# Tuning a helical minibinder against a bacterial YdhG-like domain

The target was a bacterial YdhG-like domain-containing protein, with this sequence: MKELDHPLKKEVEVVRRLILGVDPEIREGIKWNAPSFRTTEHFATFNLRAKDRIRLILHFGAKVKATAKEGIEVADPSGLLEWLARDRCLVSFSDKNDVEAKRGALEAVIREWMRWV

The starting design was a 71-residue minibinder: HVDLKEIIRENKNLSPAQRKLAFELLRKSGSAREAAEKFRAEAEKQGGDGFPQLFTDFLIADIERRRLRNQ

Predicted structure:
Amino acid sequence: MKELDHPLKKEVEVVRRLILGVDPEIREGIKWNAPSFRTTEHFATFNLRAKDRIRLILHFGAKVKATAKEGIEVADPSGLLEWLARDRCLVSFSDKNDVEAKRGALEAVIREWMRWV
Amino acid sequence: HVDLKEIIRENKNLSPAQRKLAFELLRKSGSAREAAEKFRAEAEKQGGDGFPQLFTDFLIADIERRRLRNQ
């Protein structure tokens, strides 16, 4: 994180810590040239192309459970997720206050997503 | 306004051959979403992170372009 060159790098660090705090089996790595999170497979990866916001992509690795192939159900009562495809979701954060406002929803969504990883 | 060709140029995970193919597939597509689906198909045929990354980047671009048209 010290080498991350992004206007919102402090907010990226907060989100990174939130994700790692959801479950002790989550490990951090690099995928698509950005910080990424995995258990057996990568399932969440930052997209930092935009400089005025942070994007987090929820996705699957190469092996997907048979039940996930038939359809994914993720509880999202606050409307945090923007579905890009049936196996790709986008979560966005505009600033520090937005990260804090979405903290609980993010943690819940990560737990739900991991059920399908 | 996201430049779709620039997304391909900036992708560090494409080989030269894959980059050439990506430009060709974009040229044959009428939208960012159409191109993204072609990139997903290539990701299933080929290894590496280039086309999976393009798929996701183009889906994001599609959403952004749709939002701008609705303003």

The site combined a hydrophobic patch on the target's strands (Ile57, Leu84) with an exposed loop tryptophan, Trp32. Around them lay the target's basic Lys31, Arg49, Arg55 and Arg88 and acidic Glu82 and Asp87. The binder's fourth helix ran across this surface and supplied most of the contacts.

All structures and binding effects here were computed, and none was tested experimentally. Each mutant was built on the running best and compared with it. Substitutions always refer to the binder.

## Mutant 1

Changing Ile7 to Glu in helix 1 and Phe55 to Gln in helix 4 was predicted to weaken binding. Glu7 replaced packing on target Arg49 with a salt bridge, while Gln55 only grazed target Arg88, where the aromatic ring had rested. The new charge pair apparently did not repay the lost packing.

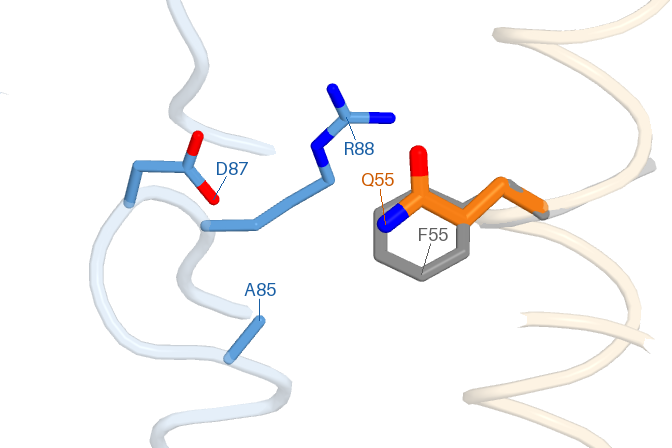
Phe55 to Gln near target Asp87 and Arg88, with the old side chain gray, the new one orange and target residues blue. In every panel, a dashed line is a polar contact in that particular model; the discussion ignores those that don't recur across predictions.

## Mutant 2

With Asn13 to Asp in a loop and Gln53 to Asn in helix 4, predicted binding was essentially unchanged. Asp13 lost the hydrogen bond to target Asn33, and the shorter Asn53 still lay against target Trp32 but missed its backbone. Neither bond seemed essential, though the starting design remained the running best.

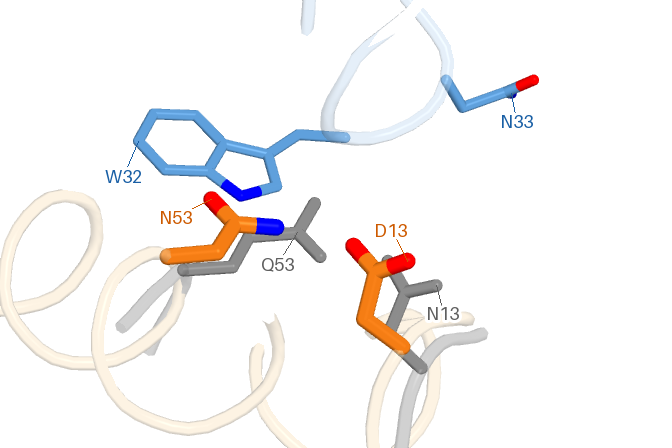
Asn13 to Asp and Gln53 to Asn beside target Trp32 and Asn33.

## Mutant 3

Loop Lys12 to Leu, with Thr56 to Trp and Asp57 to Leu in helix 4, was predicted to be severely damaging. No reliable complex emerged. Thr56 had sat among target Trp32, Ile57 and Arg88, perhaps too tight a space for tryptophan. Leucine could not reproduce Asp57's polar links to target Asn47 and Arg49.

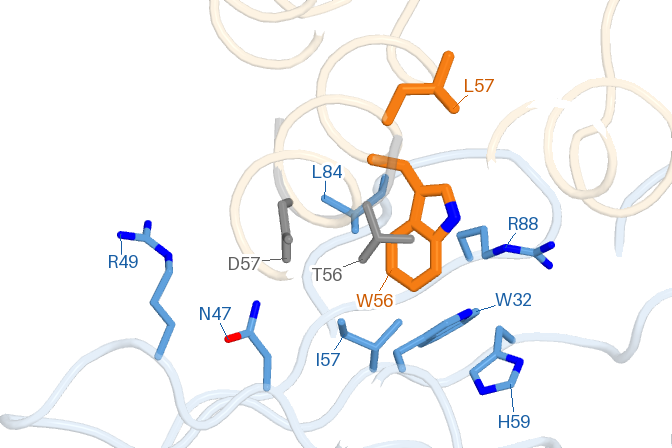
Thr56 to Trp and Asp57 to Leu among target Trp32, Asn47, Arg49, Ile57 and Arg88.

## Mutant 4

Predicted affinity fell with Arg40 to Ala in helix 3 and Pro52 to Ala in helix 4. Position 52 only brushed target Trp32 before and after, so the likelier cost was Arg40's lost salt bridge to target Asp87.

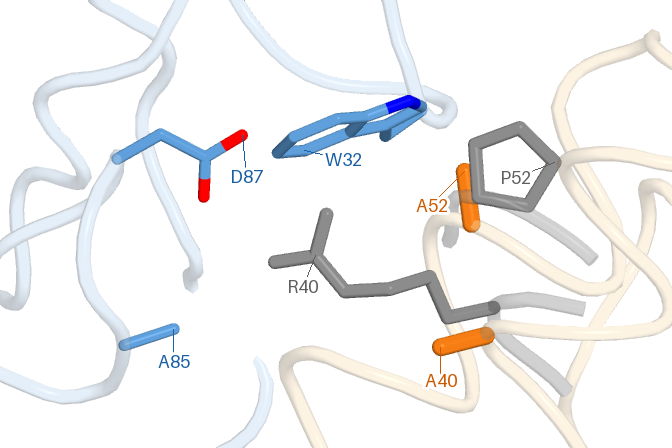
Arg40 to Ala and Pro52 to Ala with target Trp32 and Asp87.

## Mutant 5

Ile7 to Lys, Lys12 to Leu, Asp49 to Ala and Pro52 to Val sharply reduced predicted binding. The binder's placement became uncertain. Alanine could not keep Asp49's salt bridge from helix 4 to target Lys31, and Lys7 may have repelled target Arg49.

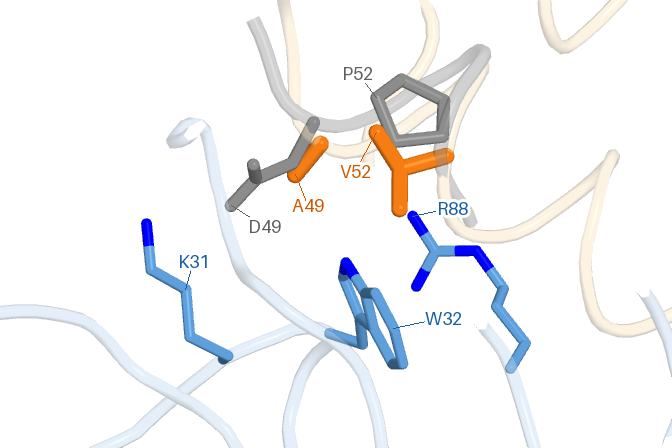
Asp49 to Ala and Pro52 to Val near target Lys31 and Trp32.

## Mutant 6

Ile7 to Trp, Asp49 to Gln and Arg67 to Asn were predicted to diminish binding greatly. No dependable binding arrangement was found. Neutralizing both ends of helix 4 removed the charges that had paired with target Lys31 and Glu82, though the added bulk at position 7 could also have mattered.

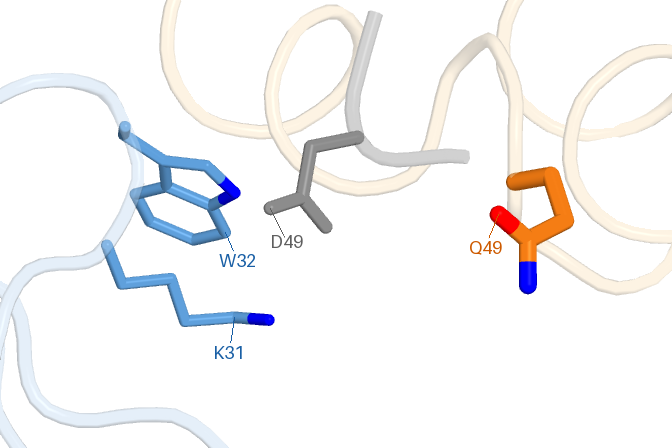
Asp49 to Gln, overlaid on the earlier design's pose, beside target Lys31 and Trp32.

## Mutant 7

Four substitutions in helix 4, Asp49 to Glu, Pro52 to Glu, Phe55 to Glu and Ile63 to Arg, were predicted to strengthen binding. Glu49 gained a hydrogen bond to target Trp32's backbone, while Glu52 took over the salt bridge to target Lys31 and also hydrogen-bonded to Trp32. Glu55 paired with target Arg88, and Arg63 with target Glu82 while still packing on target Leu84.

Long side chains matching the local charges plausibly helped, though none could be credited alone. This became the running best.

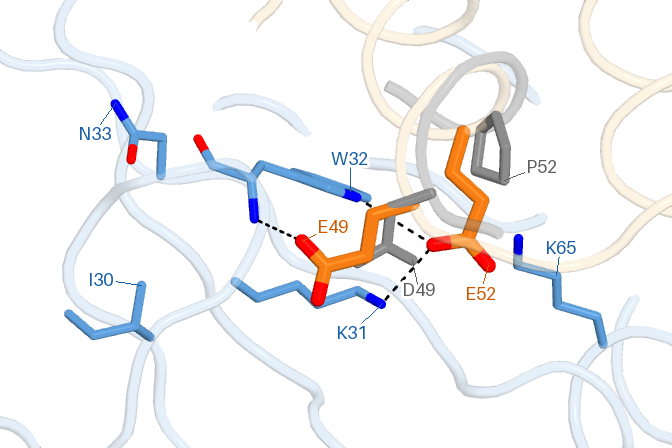
Asp49 to Glu and Pro52 to Glu beside target Lys31, Trp32 and Asn33.

## Mutant 8

Arg40 to His and Glu49 to Leu were predicted to be damaging. Histidine lost the salt bridge to target Asp87. Leucine kept the packing on target Lys31 and Trp32 but could not hydrogen-bond to the backbone, suggesting that shape alone was insufficient.

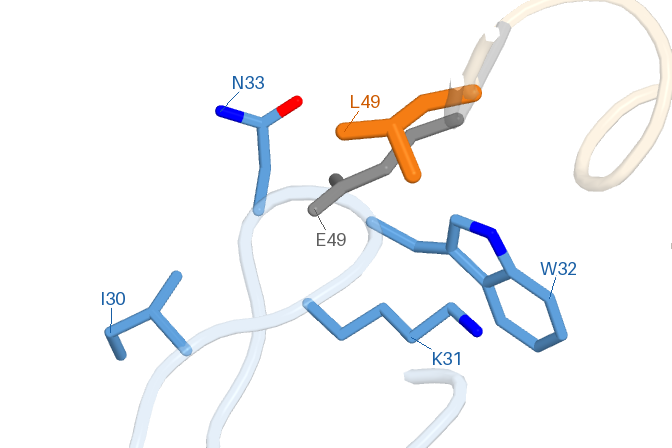
Glu49 to Leu against target Lys31 and Trp32.

## Mutant 9

Predicted affinity rose with Val2 to Ile, near the N-terminus, and Thr56 to Ile. Position 2 had no lasting target contact either way, making position 56 the likelier contributor. Isoleucine, branched like threonine but more hydrophobic, traded a hydrogen bond to target Arg88 for packing and kept its contacts with target Trp32 and Ile57. Binder Arg40, Glu44 and Glu52 also reached target Ala62. Both substitutions were carried forward.

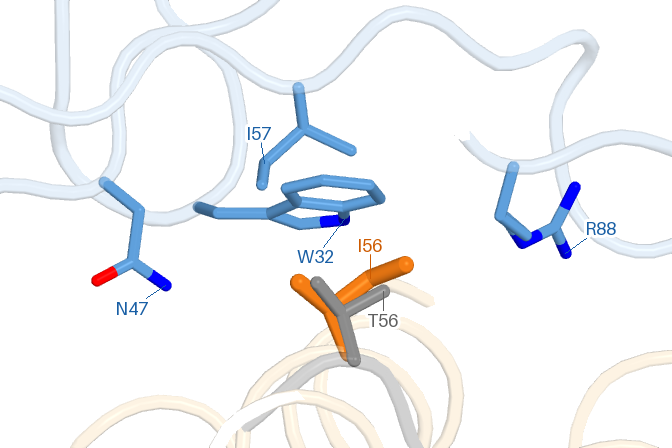
Thr56 to Ile among target Trp32, Asn47, Ile57 and Arg88.

## Mutant 10

Lys12 to Ser and, late in helix 4, Leu68 to Arg were predicted to be tolerated. Serine hydrogen-bonded to target Asn33, which lysine had only skimmed, while position 68 stayed off the interface. The extra bond brought no clear gain, and neither substitution was kept.

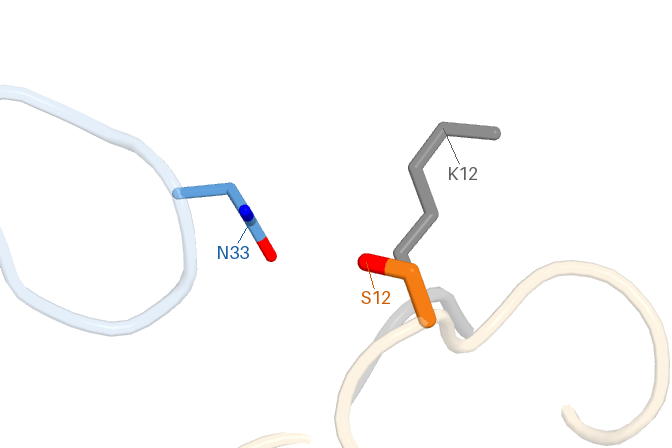
Lys12 to Ser beside target Asn33.

## Mutant 11

Glu6 to Arg in helix 1 and Lys20 to Ala in helix 2 left predicted binding about the same. Position 6 lost a glancing contact with target Arg49, and position 20 had none to lose. Both were probably too peripheral to matter, and the running best stood.

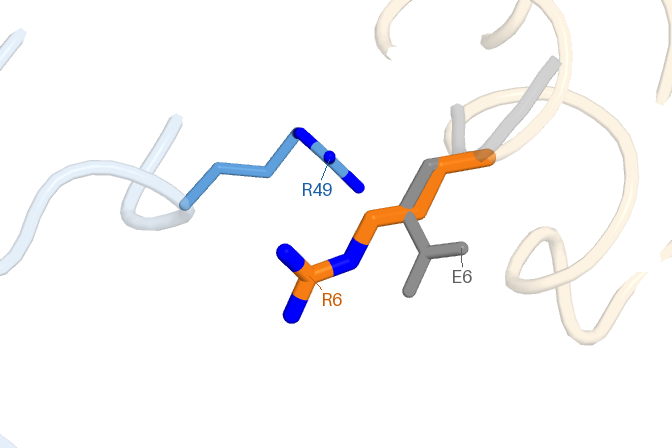
Glu6 to Arg near target Arg49.

## Mutant 12

Predicted binding was reduced by Asn13 to Tyr with Arg40 to His. Tyrosine added packing on target Trp32 and Asn33, but histidine gave up arginine's links to target Asp87 and the Ala62 backbone. Binder Glu44 and Glu52 also left Ala62, suggesting that Arg40 helped hold that loop close.

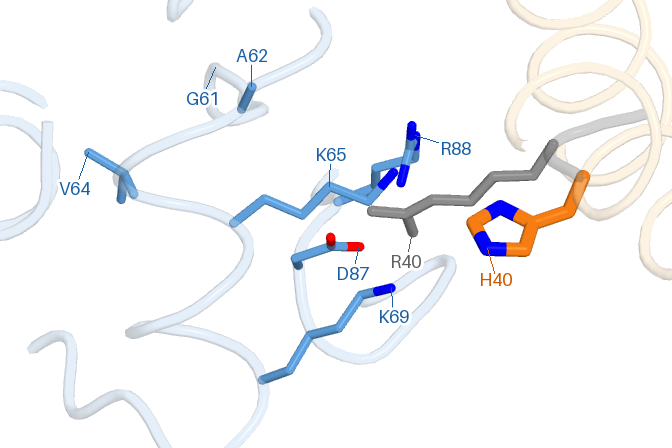
Arg40 to His near target Ala62, Lys65, Asp87 and Arg88.

## Mutant 13

Combining Lys12 to Ser, Lys20 to Ala and Leu68 to Arg made no real difference to predicted affinity. Ser12 again hydrogen-bonded to target Asn33, and the other two stayed clear of the target. The combination was not adopted.

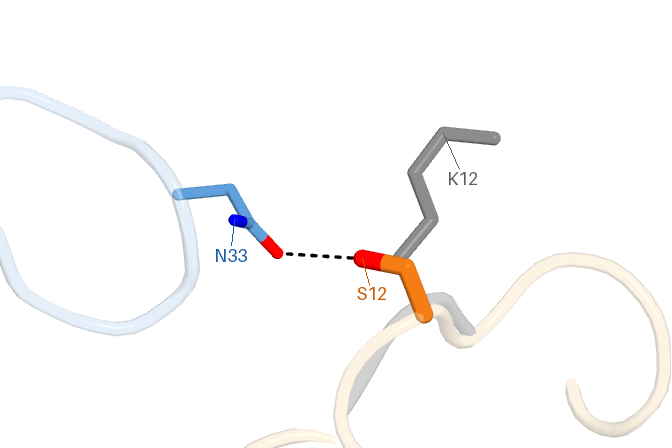
Lys12 to Ser next to target Asn33.

## Mutant 14

Lys12 to Pro, Glu44 to Tyr in helix 3, and Glu52 to Asp and Leu59 to Ile in helix 4 were predicted to weaken binding considerably. The shorter Asp52 paired with target Arg88 instead of Lys31 and lost the hydrogen bond to target Trp32. Tyr44 shifted from target Ala62 and Lys63 to Val64, and Ile59 lost contact with target Arg88. Pro12's new packing on target Asn33 apparently could not compensate.

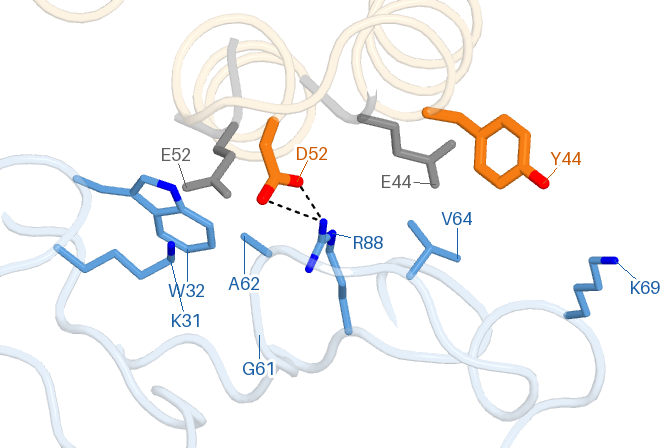
Glu52 to Asp and Glu44 to Tyr with target Lys31, Trp32, Ala62, Val64 and Arg88.

## Mutant 15

Predicted affinity fell steeply with Glu49 to Asp, Glu52 to Pro, Glu55 to Leu and Arg63 to Leu. Salt bridges to target Lys31, Arg88 and Glu82 vanished, as did two hydrogen bonds to target Trp32. Packing remained on Trp32 and target Leu84, suggesting that the polar links had carried much of the benefit.

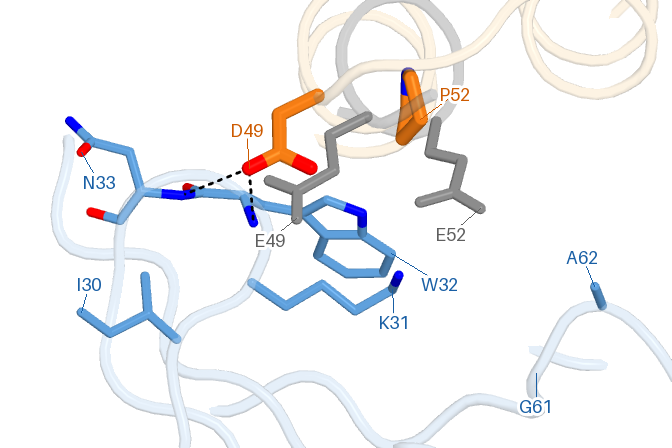
Glu49 to Asp and Glu52 to Pro near target Lys31, Trp32 and Ala62.

## Mutant 16

Ala43 to Lys in helix 3, with Ile56 to Ala and Leu59 to Val, was predicted to be highly damaging. Ala56 no longer reached target Ile57 or Arg88, and Val59 also lost Arg88, probably leaving the center underfilled. Lys43, replacing a faint contact with target Ala62, put a positive charge near that same arginine.

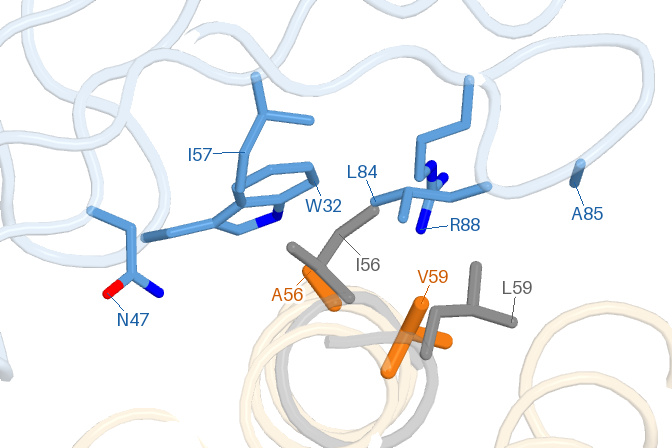
Ile56 to Ala and Leu59 to Val facing target Trp32, Ile57, Leu84 and Arg88.

## Mutant 17

Lys12 to Ser, with Glu64 to Asp and Arg65 to Ile in helix 4, was predicted to boost binding. Ser12 bonded to target Asn33, Asp64 kept the salt bridge to target Arg55, and position 65 stayed off the interface. Binder Ile60 and Arg63 gained packing on target Ile57 and Leu90, respectively.

Since Ser12 had appeared twice without benefit, the shorter acid or Ile65 may have helped, but the contacts did not settle why. This became the running best.

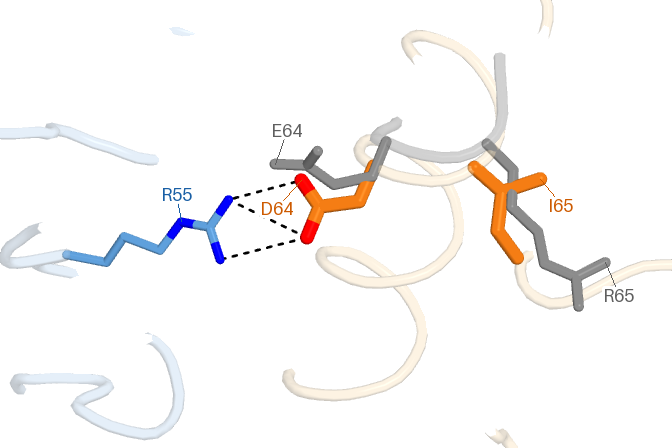
Glu64 to Asp and Arg65 to Ile near target Arg55.

## Mutant 18

Glu44 to Val, Glu52 to Lys, Ile60 to Leu and Asp64 to Glu greatly diminished predicted binding. Val44 lost the target loop from Ala62 to Val64. Lys52 exchanged the target Lys31 salt bridge for bonds to target His59 and Phe60, close to the like-charged Arg88.

Leu60, in helix 4, moved from target Arg55 toward Leu84 and Leu90, and Glu64 lost Arg55 too. Glutamate had made that bridge in earlier designs, so a shifted interface seemed likelier than a fault in Glu64 itself.

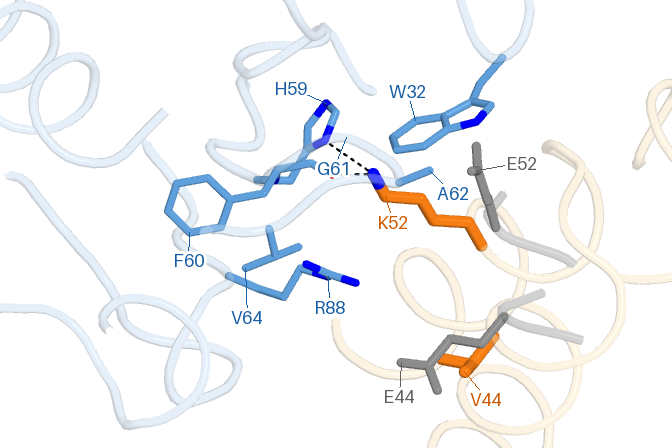
Glu52 to Lys and Glu44 to Val with target Trp32, His59, Phe60, Ala62 and Arg88.

## Mutant 19

Arg40 to Asn, Glu49 to Ile and Arg63 to Glu were predicted to weaken binding severely. Asn40 reached neither target Asp87 nor the backbone of target Ala62 and Lys63. Ile49 retained only packing on target Trp32, and Glu63 faced target Glu82 with a like charge, probably turning attraction into repulsion.

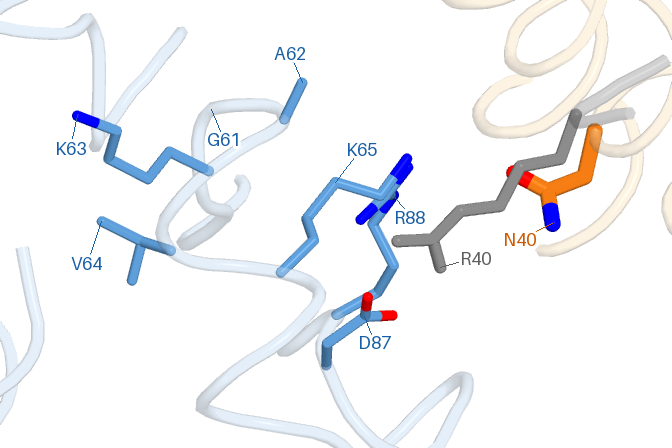
Arg40 to Asn near target Ala62, Lys63, Asp87 and Arg88.

## What this target wants from a binder

The best design overall was mutant 17, which also carried the substitutions of mutants 7 and 9: HIDLKEIIRENSNLSPAQRKLAFELLRKSGSAREAAEKFRAEAEKQGGEGFEQLEIDFLIADRDIRRLRNQ

Its modeled interface was confident, and its predicted binding was far better than that of the starting design.

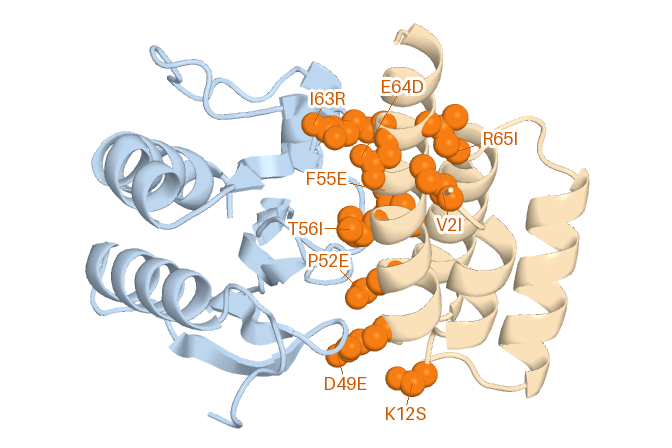
The final complex, with the target pale blue, the binder pale orange and side chains that differ from the start as orange spheres.

The predictions favored a center of medium-sized hydrophobic residues on helix 4, with binder Ile56, Leu59 and Ile60 covering target Trp32, Ile57 and Leu84. Around it they favored long, matched charges: binder Glu49 and Glu52 at target Lys31 and Trp32, Glu55 at target Arg88, and Arg63 at target Glu82. Binder Asp64 supplied an acid for target Arg55. On helix 3, Arg40 bridged to target Asp87 and, with Glu44, held the target's Ala62 loop.

Most substitutions were tested in groups, so their individual roles remain inferences. Still, the predictions argued against replacing binder Arg40, making position 49 neutral, reversing the charge at 52 or 63, or putting something very small or very large at 56. Binder positions 6, 20 and 68 appeared freer to vary.